The binder covers a mostly helical surface on a transcriptional regulator, where small and nonpolar side chains mix with charged ones. The binder is a nanobody, numbered sequentially along its chain rather than by an antibody scheme. All structures and binding effects here are computed, not measured.

Target sequence, possibly a single domain: MTLTDASRHPFSDHPHAPASTCSAEHPESTVIRDVLSRLGDKWSLLVIGLLHDRSLRFTELQRRIDGISHRMLTQTLRSLERDGLVSRTSYPEIPPRVEYAATPLGRSLAEPVLGLVGWAAEHHAEIDAAREAYDGA

Starting binder: EVQLVESGGGVVQPGGSLRLSCVASRIGYYLLVMAWYRQTPGNQRDWLATISNKGKTRYADSVKGRFTVSRDNAKNTVYLQMNSLRPEDTALYYCRDALTGYWGQGTLVTVSS

Computed backbone of the complex, before any changes:
Amino acid sequence: MTLTDASRHPFSDHPHAPASTCSAEHPESTVIRDVLSRLGDKWSLLVIGLLHDRSLRFTELQRRIDGISHRMLTQTLRSLERDGLVSRTSYPEIPPRVEYAATPLGRSLAEPVLGLVGWAAEHHAEIDAAREAYDGA
Amino acid sequence: EVQLVESGGGVVQPGGSLRLSCVASRIGYYLLVMAWYRQTPGNQRDWLATISNKGKTRYADSVKGRFTVSRDNAKNTVYLQMNSLRPEDTALYYCRDALTGYWGQGTLVTVSS
């Protein structure tokens, strides 16, 4: 069985894209679309990849993700927490130390994410060359 | 700001070998998916090799069979073993964190007689 909107790529985030109509016989088709939406959100992918096997503080996540604002990282972490992919732990220190970690579900997602990152690093120049060839033809 | 630090560059004769290392200087920064690149003056950085967090490797055709990327996760270090070096391998060599996009400062390799 093939998804009716299989042309959507995980690297693309189309905020206007209309909801695809899938057969409603399987509730997991909504969950699958939600997961694919996360894969299209680079901030979520970066956070999940960075938390693959470690807890990190907010400021360390922000330092590792070039260009992310405090507000965007806060929103990303809340969204991942809501989805059960990231957990937040506050340690009673002065000031409190807060750390984020991937849940077991989040770690299972981080593995394919890191694989995709490796693929992208290997092939980005090849893709750019193909685009240039296409556009020049 | 994250610092990736390459080392092991130097001057070597054609046919020689060098081993480059890449470490992160910041405490708690663990290397996940790492890649090696090189750059000659006036050119873009060329991808050479990628190593996954689990050790799976891929190579550019230009270096396949001569270069080997490896990692030691206990030491949080990635290596590039370069064998059968040629004058055209003369370049500034960089490691890169593929997930975050951070680059190292580079280490110079010169292959000359």
């Amino acid at each position: 069985m093939t998804l009716t909107d299989a042309s959507r790529h995980p690297f693309s985030d189309h905020p206007h894209a209309p909801a695809s109509t899938c057969s409603a016989e399987h509730p997991e088709s909504t969950v699958i679309r939600d997961v694919l939406s996360r894969l299209g959100d680079k901030w979520s992918l970066l956070v999940i990849g960075l938390l693959h096997d470690r807890s990190l503080r907010f400021t360390e996540l922000q330092r590792r993700i070039d260009g992310i604002s405090h507000r965007m990282l806060t929103q990303t972490l809340r969204s991942l927490e809501r989805d059960g992919l990231v957990s937040r732990t506050s340690y009673p220190e002065i000031p409190p130390r807060v750390e984020y970690a991937a849940t077991p579900l989040g770690r299972s997602l981080a593995e394919p994410v890191l694989g995709l990152v490796g693929w992208a690093a290997e092939h980005h120049a090849e893709i750019d060359a193909a685009r240039e060839a296409y556009d020049g033809a | 700001e994250v610092q990736l630090v390459e080392s092991g560059g130097g001057v070597v004769q054609p046919g020689g070998s060098l081993r480059l290392s890449c470490v992160a200087s910041r405490i708690g920064y663990y290397l996940l998916v790492m890649a090696w690149y090189r750059q000659t003056p006036g050119n873009q950085r060329d991808w050479l090799a990628t190593i996954s967090n689990k050790g799976k490797t891929r190579y550019a055709d230009s270096v396949k069979g001569r270069f080997t990327v490896s990692r030691d996760n206990a030491k949080n270090t990635v290596y590039l073993q370069m064998n059968s070096l040629r004058p055209e391998d003369t370049a500034l060599y960089y490691c890169r964190d593929a997930l975050t996009g951070y680059w190292g400062q580079g280490t110079l390799v010169t292959v000359s007689s």

The target's nonpolar patch includes L46, L50, L114 and V117. Its charged residues include R63, R64, E111 and E122. Each design edits the binder and is compared with the parent, the best design so far.

## Design 1: positions 98 and 99

Q: Categorise A to W at position 98 with L to N at position 99: affinity-enhancing, affinity-reducing or affinity-neutral?

A: Predicted to be affinity-reducing. In the parent's CDR3, A98 grazes target V117 and A121, while L99 rests on target L46, G49, L50 and V117. The variant cannot be placed reliably. Tryptophan may crowd the site, or polar asparagine may suit it poorly; the pair cannot tell us which. The parent stays.

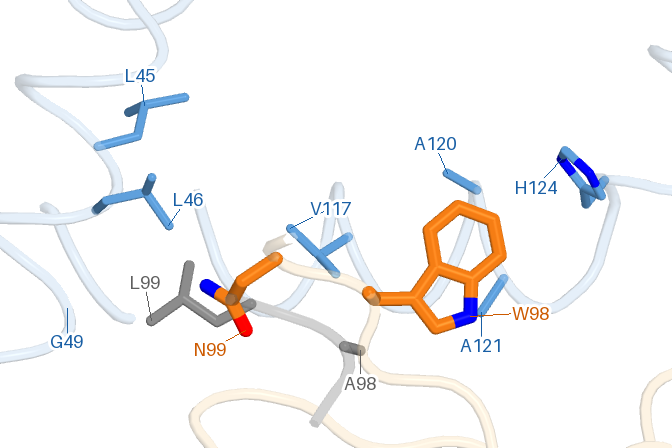
A to W at position 98 and L to N at position 99, with old side chains gray, new ones orange, and target residues including L46, V117 and A121 blue. Throughout, dashed lines are the polar contacts of just the one model drawn; the discussion ignores those that don't recur across predictions.

## Design 2: position 53

Q: Rate N to H at position 53: helps, hurts or neutral?

A: It is predicted to help. In CDR2, N53 only brushes target H52 and L114. Histidine packs against both and hydrogen-bonds to target E111, so a ring with polar nitrogens seems to suit this mixed spot. Meanwhile, a backbone hydrogen bond with target R64 passes from binder G28 to Y30. This becomes the parent.

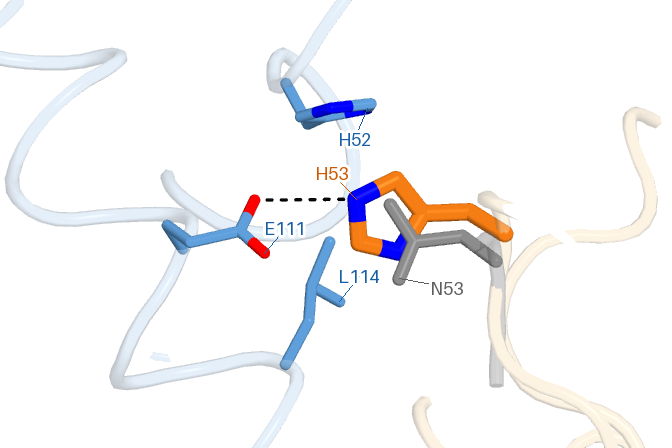
N to H at position 53, beside target H52, E111 and L114.

## Design 3: position 58

Q: Is the variant with R to K at position 58 likely to gain or lose affinity?

A: Likely neither; predicted affinity holds. Lysine keeps this CDR2 position's salt bridge to target E122, suggesting that either positive side chain serves. Elsewhere, binder R26 stops packing on target R63. The parent is kept.

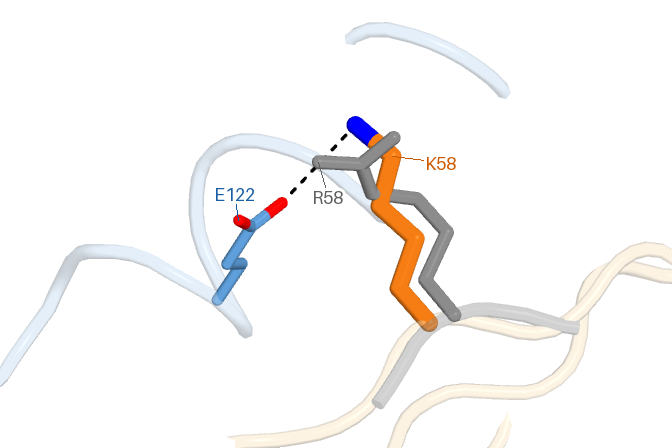
R to K at position 58, with target E122.

## Design 4: position 26

Q: Would you expect R to I at position 26 to loosen the binder's hold?

A: No, the modelled hold is about the same. In CDR1, R26 lies against target R63 despite their like charges. Isoleucine keeps the packing and removes the charge to no clear benefit, so any repulsion is probably mild. The edit is dropped.

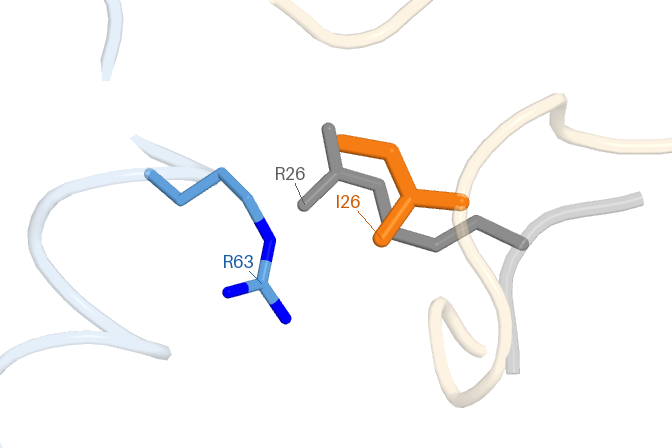
R to I at position 26, with target R63.

## Design 5: position 99

Q: After L to A at position 99, how well does the binder bind?

A: About as well as before, by prediction. Alanine gives up leucine's packing on the nonpolar patch and just skims target L45, L46 and V117. Binder H53 also loses its hydrogen bond to target E111. However, binder L32 now meets target G49 and binder Y102 hydrogen-bonds to target D66, which may compensate. The parent stands.

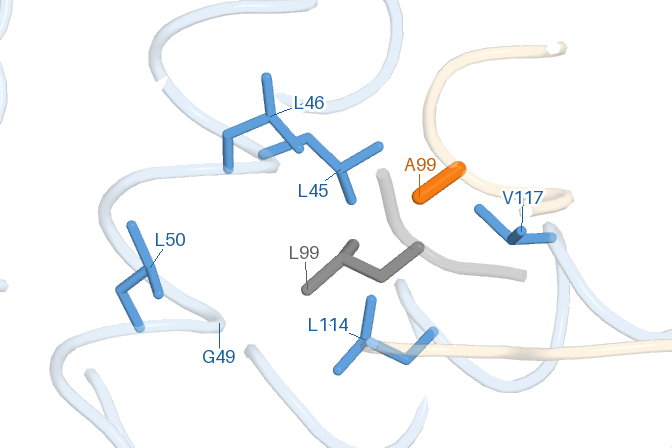
L to A at position 99, among target L45, L46, L50 and V117.

## Design 6: positions 97 and 102

Q: Is D to N at position 97 with Y to W at position 102 affinity-enhancing, affinity-reducing or affinity-neutral?

A: Strongly affinity-reducing, as computed. In the parent's CDR3, D97 forms a salt bridge with target R64 and Y102 leans on target D66. The variant has no dependable pose. Losing the charge is a plausible cause, but the larger ring arrives with it and could contribute. Neither edit is kept.

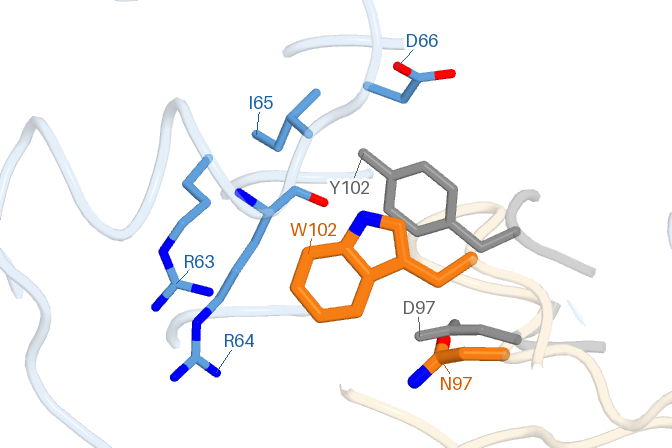
D to N at position 97 and Y to W at position 102, near target R64 and D66.

## Design 7: position 50

Q: Does T to A at position 50 help, hurt or make no difference?

A: It hurts predicted binding. Binder T50, in CDR2, makes only slight contact with target G118 and A121, yet with alanine the placement becomes uncertain. The contacts do not explain this loss. Threonine stays.

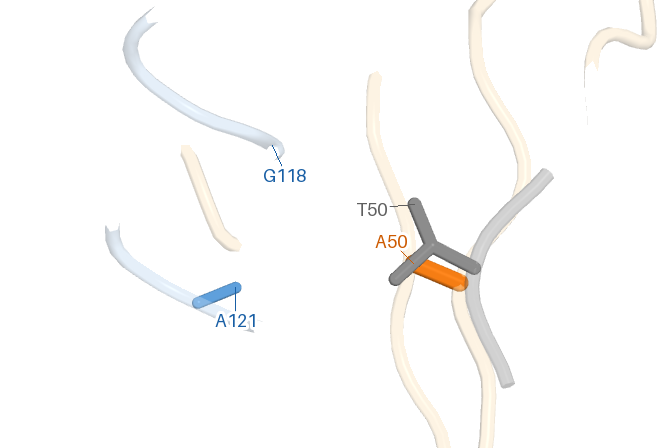
T to A at position 50, opposite target G118 and A121.

## Design 8: position 58

Q: Assess R to Y at position 58: is affinity likely to rise or fall?

A: It is predicted to fall sharply. Tyrosine has no positive charge to continue arginine's salt bridge with target E122, and no convincing pose emerges. Since lysine is tolerated, charge is probably what counts here. The parent is unchanged.

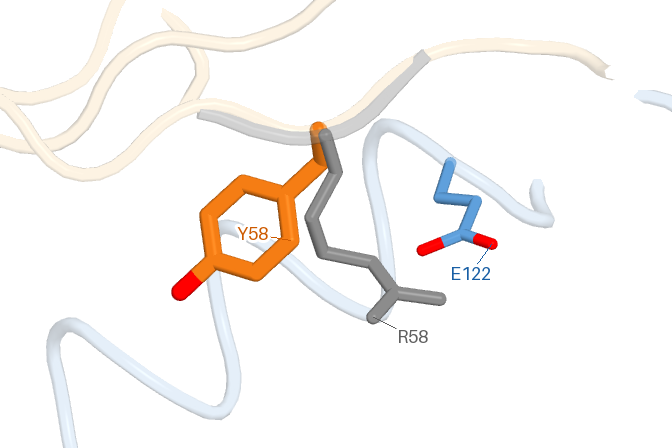
R to Y at position 58, laid onto the parent's pose beside target E122.

## Design 9: positions 58 and 99

Q: Would you expect R to H at position 58 with L to D at position 99 to loosen the hold?

A: Yes, the computed hold loosens greatly, and the pose is unresolved. Mostly uncharged histidine is a poor stand-in for the arginine paired with target E122. Aspartate brings a charge to where leucine meets target L46, L50 and V117. Either could be responsible, and both are discarded.

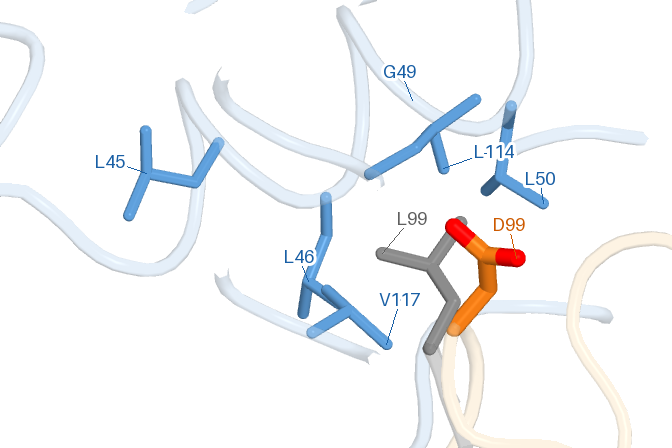
L to D at position 99, laid onto the parent's pose near target L46, L50 and V117.

## Design 10: position 102

Q: After Y to S at position 102, how well does the binder bind?

A: Predicted binding is much as before. Tyrosine rests on target D66, whereas serine makes no lasting contact, so the ring appears dispensable in this parent. With nothing gained, Y102 remains.

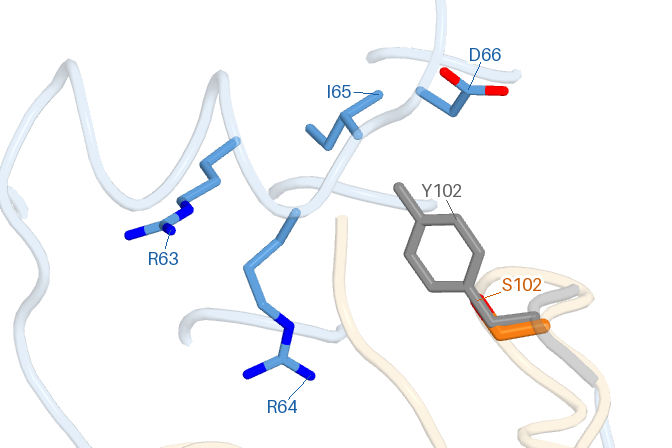
Y to S at position 102, near target R64 and D66.

## Design 11: position 33

Q: Categorise V to I at position 33: affinity-enhancing, affinity-reducing or affinity-neutral?

A: Affinity-reducing in the model. In CDR1, V33 nestles against target L114 and V117. Isoleucine is only one carbon larger, but the variant finds no trustworthy pose, which may mean there is little spare room. Valine is retained.

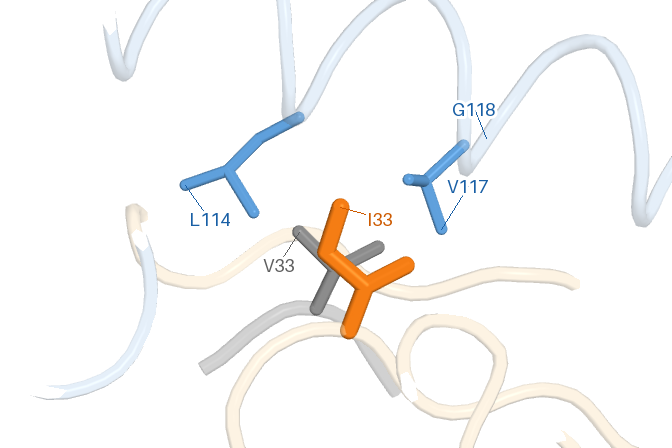
V to I at position 33, against target L114, V117 and G118.

## Design 12: positions 28 and 29

Q: Rate G to D at position 28 with Y to D at position 29: helps, hurts or neutral?

A: The pair is predicted to help greatly. In the parent's CDR1, G28 grazes target R64 and Y29 packs on it. Now D29 forms a salt bridge with target R63, while D28 sits near the like charge of target E60. Binder E1 gains a backbone hydrogen bond with target R63, and binder V2 settles on target R64. Negative charge probably suits these arginines, though neither edit can be credited alone. This is the new parent.

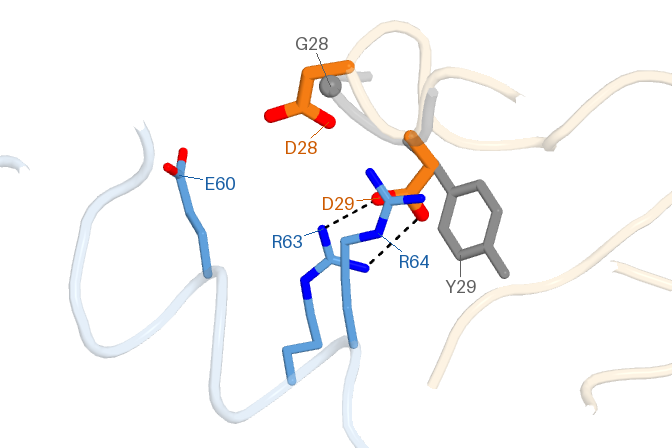
G to D at position 28 and Y to D at position 29, with target E60, R63 and R64.

## Design 13: position 58

Q: In this parent, is R to K at position 58 likely to gain or lose affinity?

A: Likely neither, according to the prediction. Lysine preserves the salt bridge to target E122 but not arginine's packing against it, and binder Y30 loses a hydrogen bond to the backbone of target L50. Again the charge seems sufficient. Arginine stays.

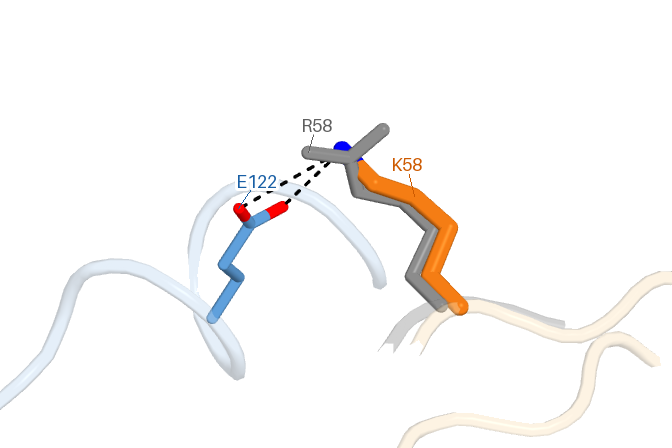
R to K at position 58, beside target E122.

## Design 14: position 97

Q: Would you expect D to N at position 97 to loosen the hold?

A: Yes, the predicted hold is far looser. Asparagine is similar in shape but uncharged, and the salt bridge to target R64 gives way to no stable contact. Binder E1, V2 and Y30 also lose contacts with target R63 or R64, although binder D28 gains a salt bridge to R63. The charge at position 97 appears to anchor this region. The parent is kept.

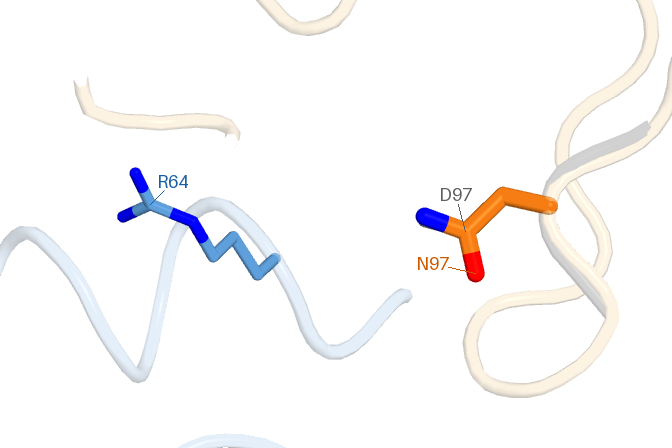
D to N at position 97, with target R64.

## Design 15: position 100

Q: After T to L at position 100, how well does the binder bind?

A: Better than before, by prediction. In CDR3, T100 scarcely reaches target L46, L50 and R64. Leucine packs on L50 and R64, probably because it is longer and nonpolar. Binder L32 also gains packing on target L50. Binder Y102 now packs on target R64 and hydrogen-bonds to its backbone, while binder Y30 loses its bond to that residue. The edit carries forward.

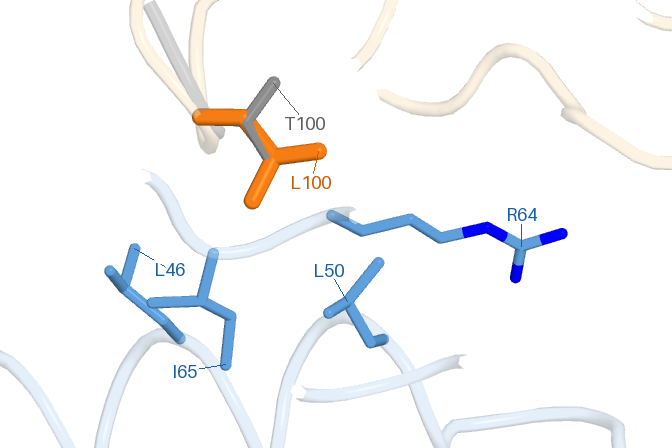
T to L at position 100, among target L46, L50 and R64.

## Design 16: position 32

Q: Categorise L to I at position 32: affinity-enhancing, affinity-reducing or affinity-neutral?

A: Computed to be affinity-enhancing. In CDR1, L32 packs on target L50. Isoleucine keeps that contact and adds target H52 and L114. The two side chains are the same size, so the gain likely comes from branching nearer the backbone. The edit is kept.

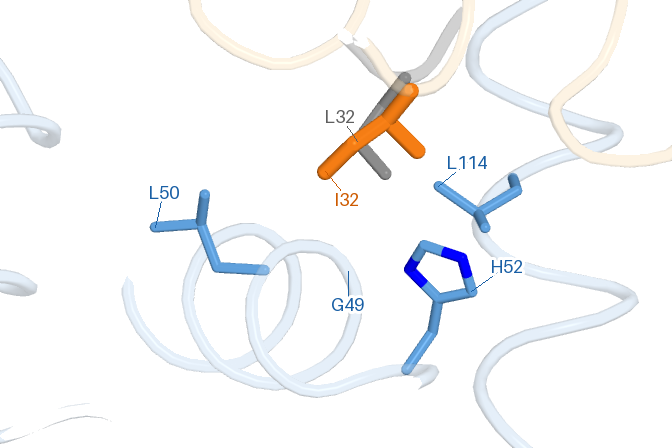
L to I at position 32, with target L50, H52 and L114.

## What this target wants

Design 16 is the best overall, with a confidently modelled interface and far better predicted binding than the start. It carries G to D at position 28, Y to D at 29, L to I at 32, N to H at 53 and T to L at 100.

Final binder: EVQLVESGGGVVQPGGSLRLSCVASRIDDYLIVMAWYRQTPGNQRDWLATISHKGKTRYADSVKGRFTVSRDNAKNTVYLQMNSLRPEDTALYYCRDALLGYWGQGTLVTVSS

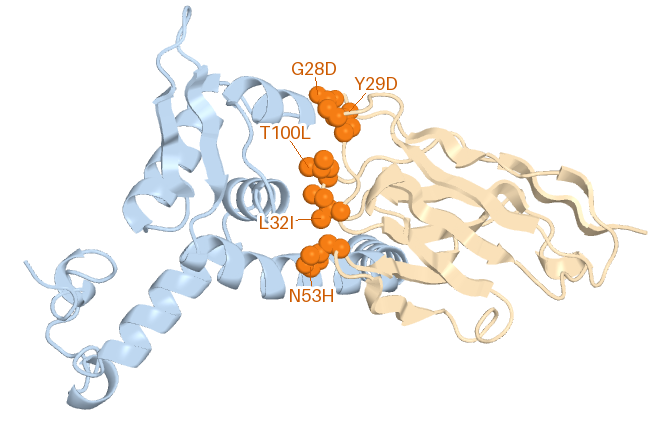
The final complex, with the target pale blue, the binder pale orange and side chains that differ from the start as orange spheres.

The predictions favor matched charges around a well-fitted nonpolar center. Target R63 and R64 call for acidic partners: binder D97, and the D28 and D29 pair, tested only together. Target E122 calls for arginine or lysine at binder position 58. Near target E111, histidine is preferred to asparagine at binder position 53, alongside the untested salt bridge from binder K54.

Over target L50, L114 and V117, the predictions favor binder I32, V33 and L100. Binder position 99 accepts leucine or alanine, and positions 26 and 102 each tolerate a very different side chain.

They argue against removing the binder's charge at 58 or 97, enlarging V33 or trimming T50. Polar residues at 99 and tryptophan at 98 or 102 also merit caution, though they appear only in paired edits.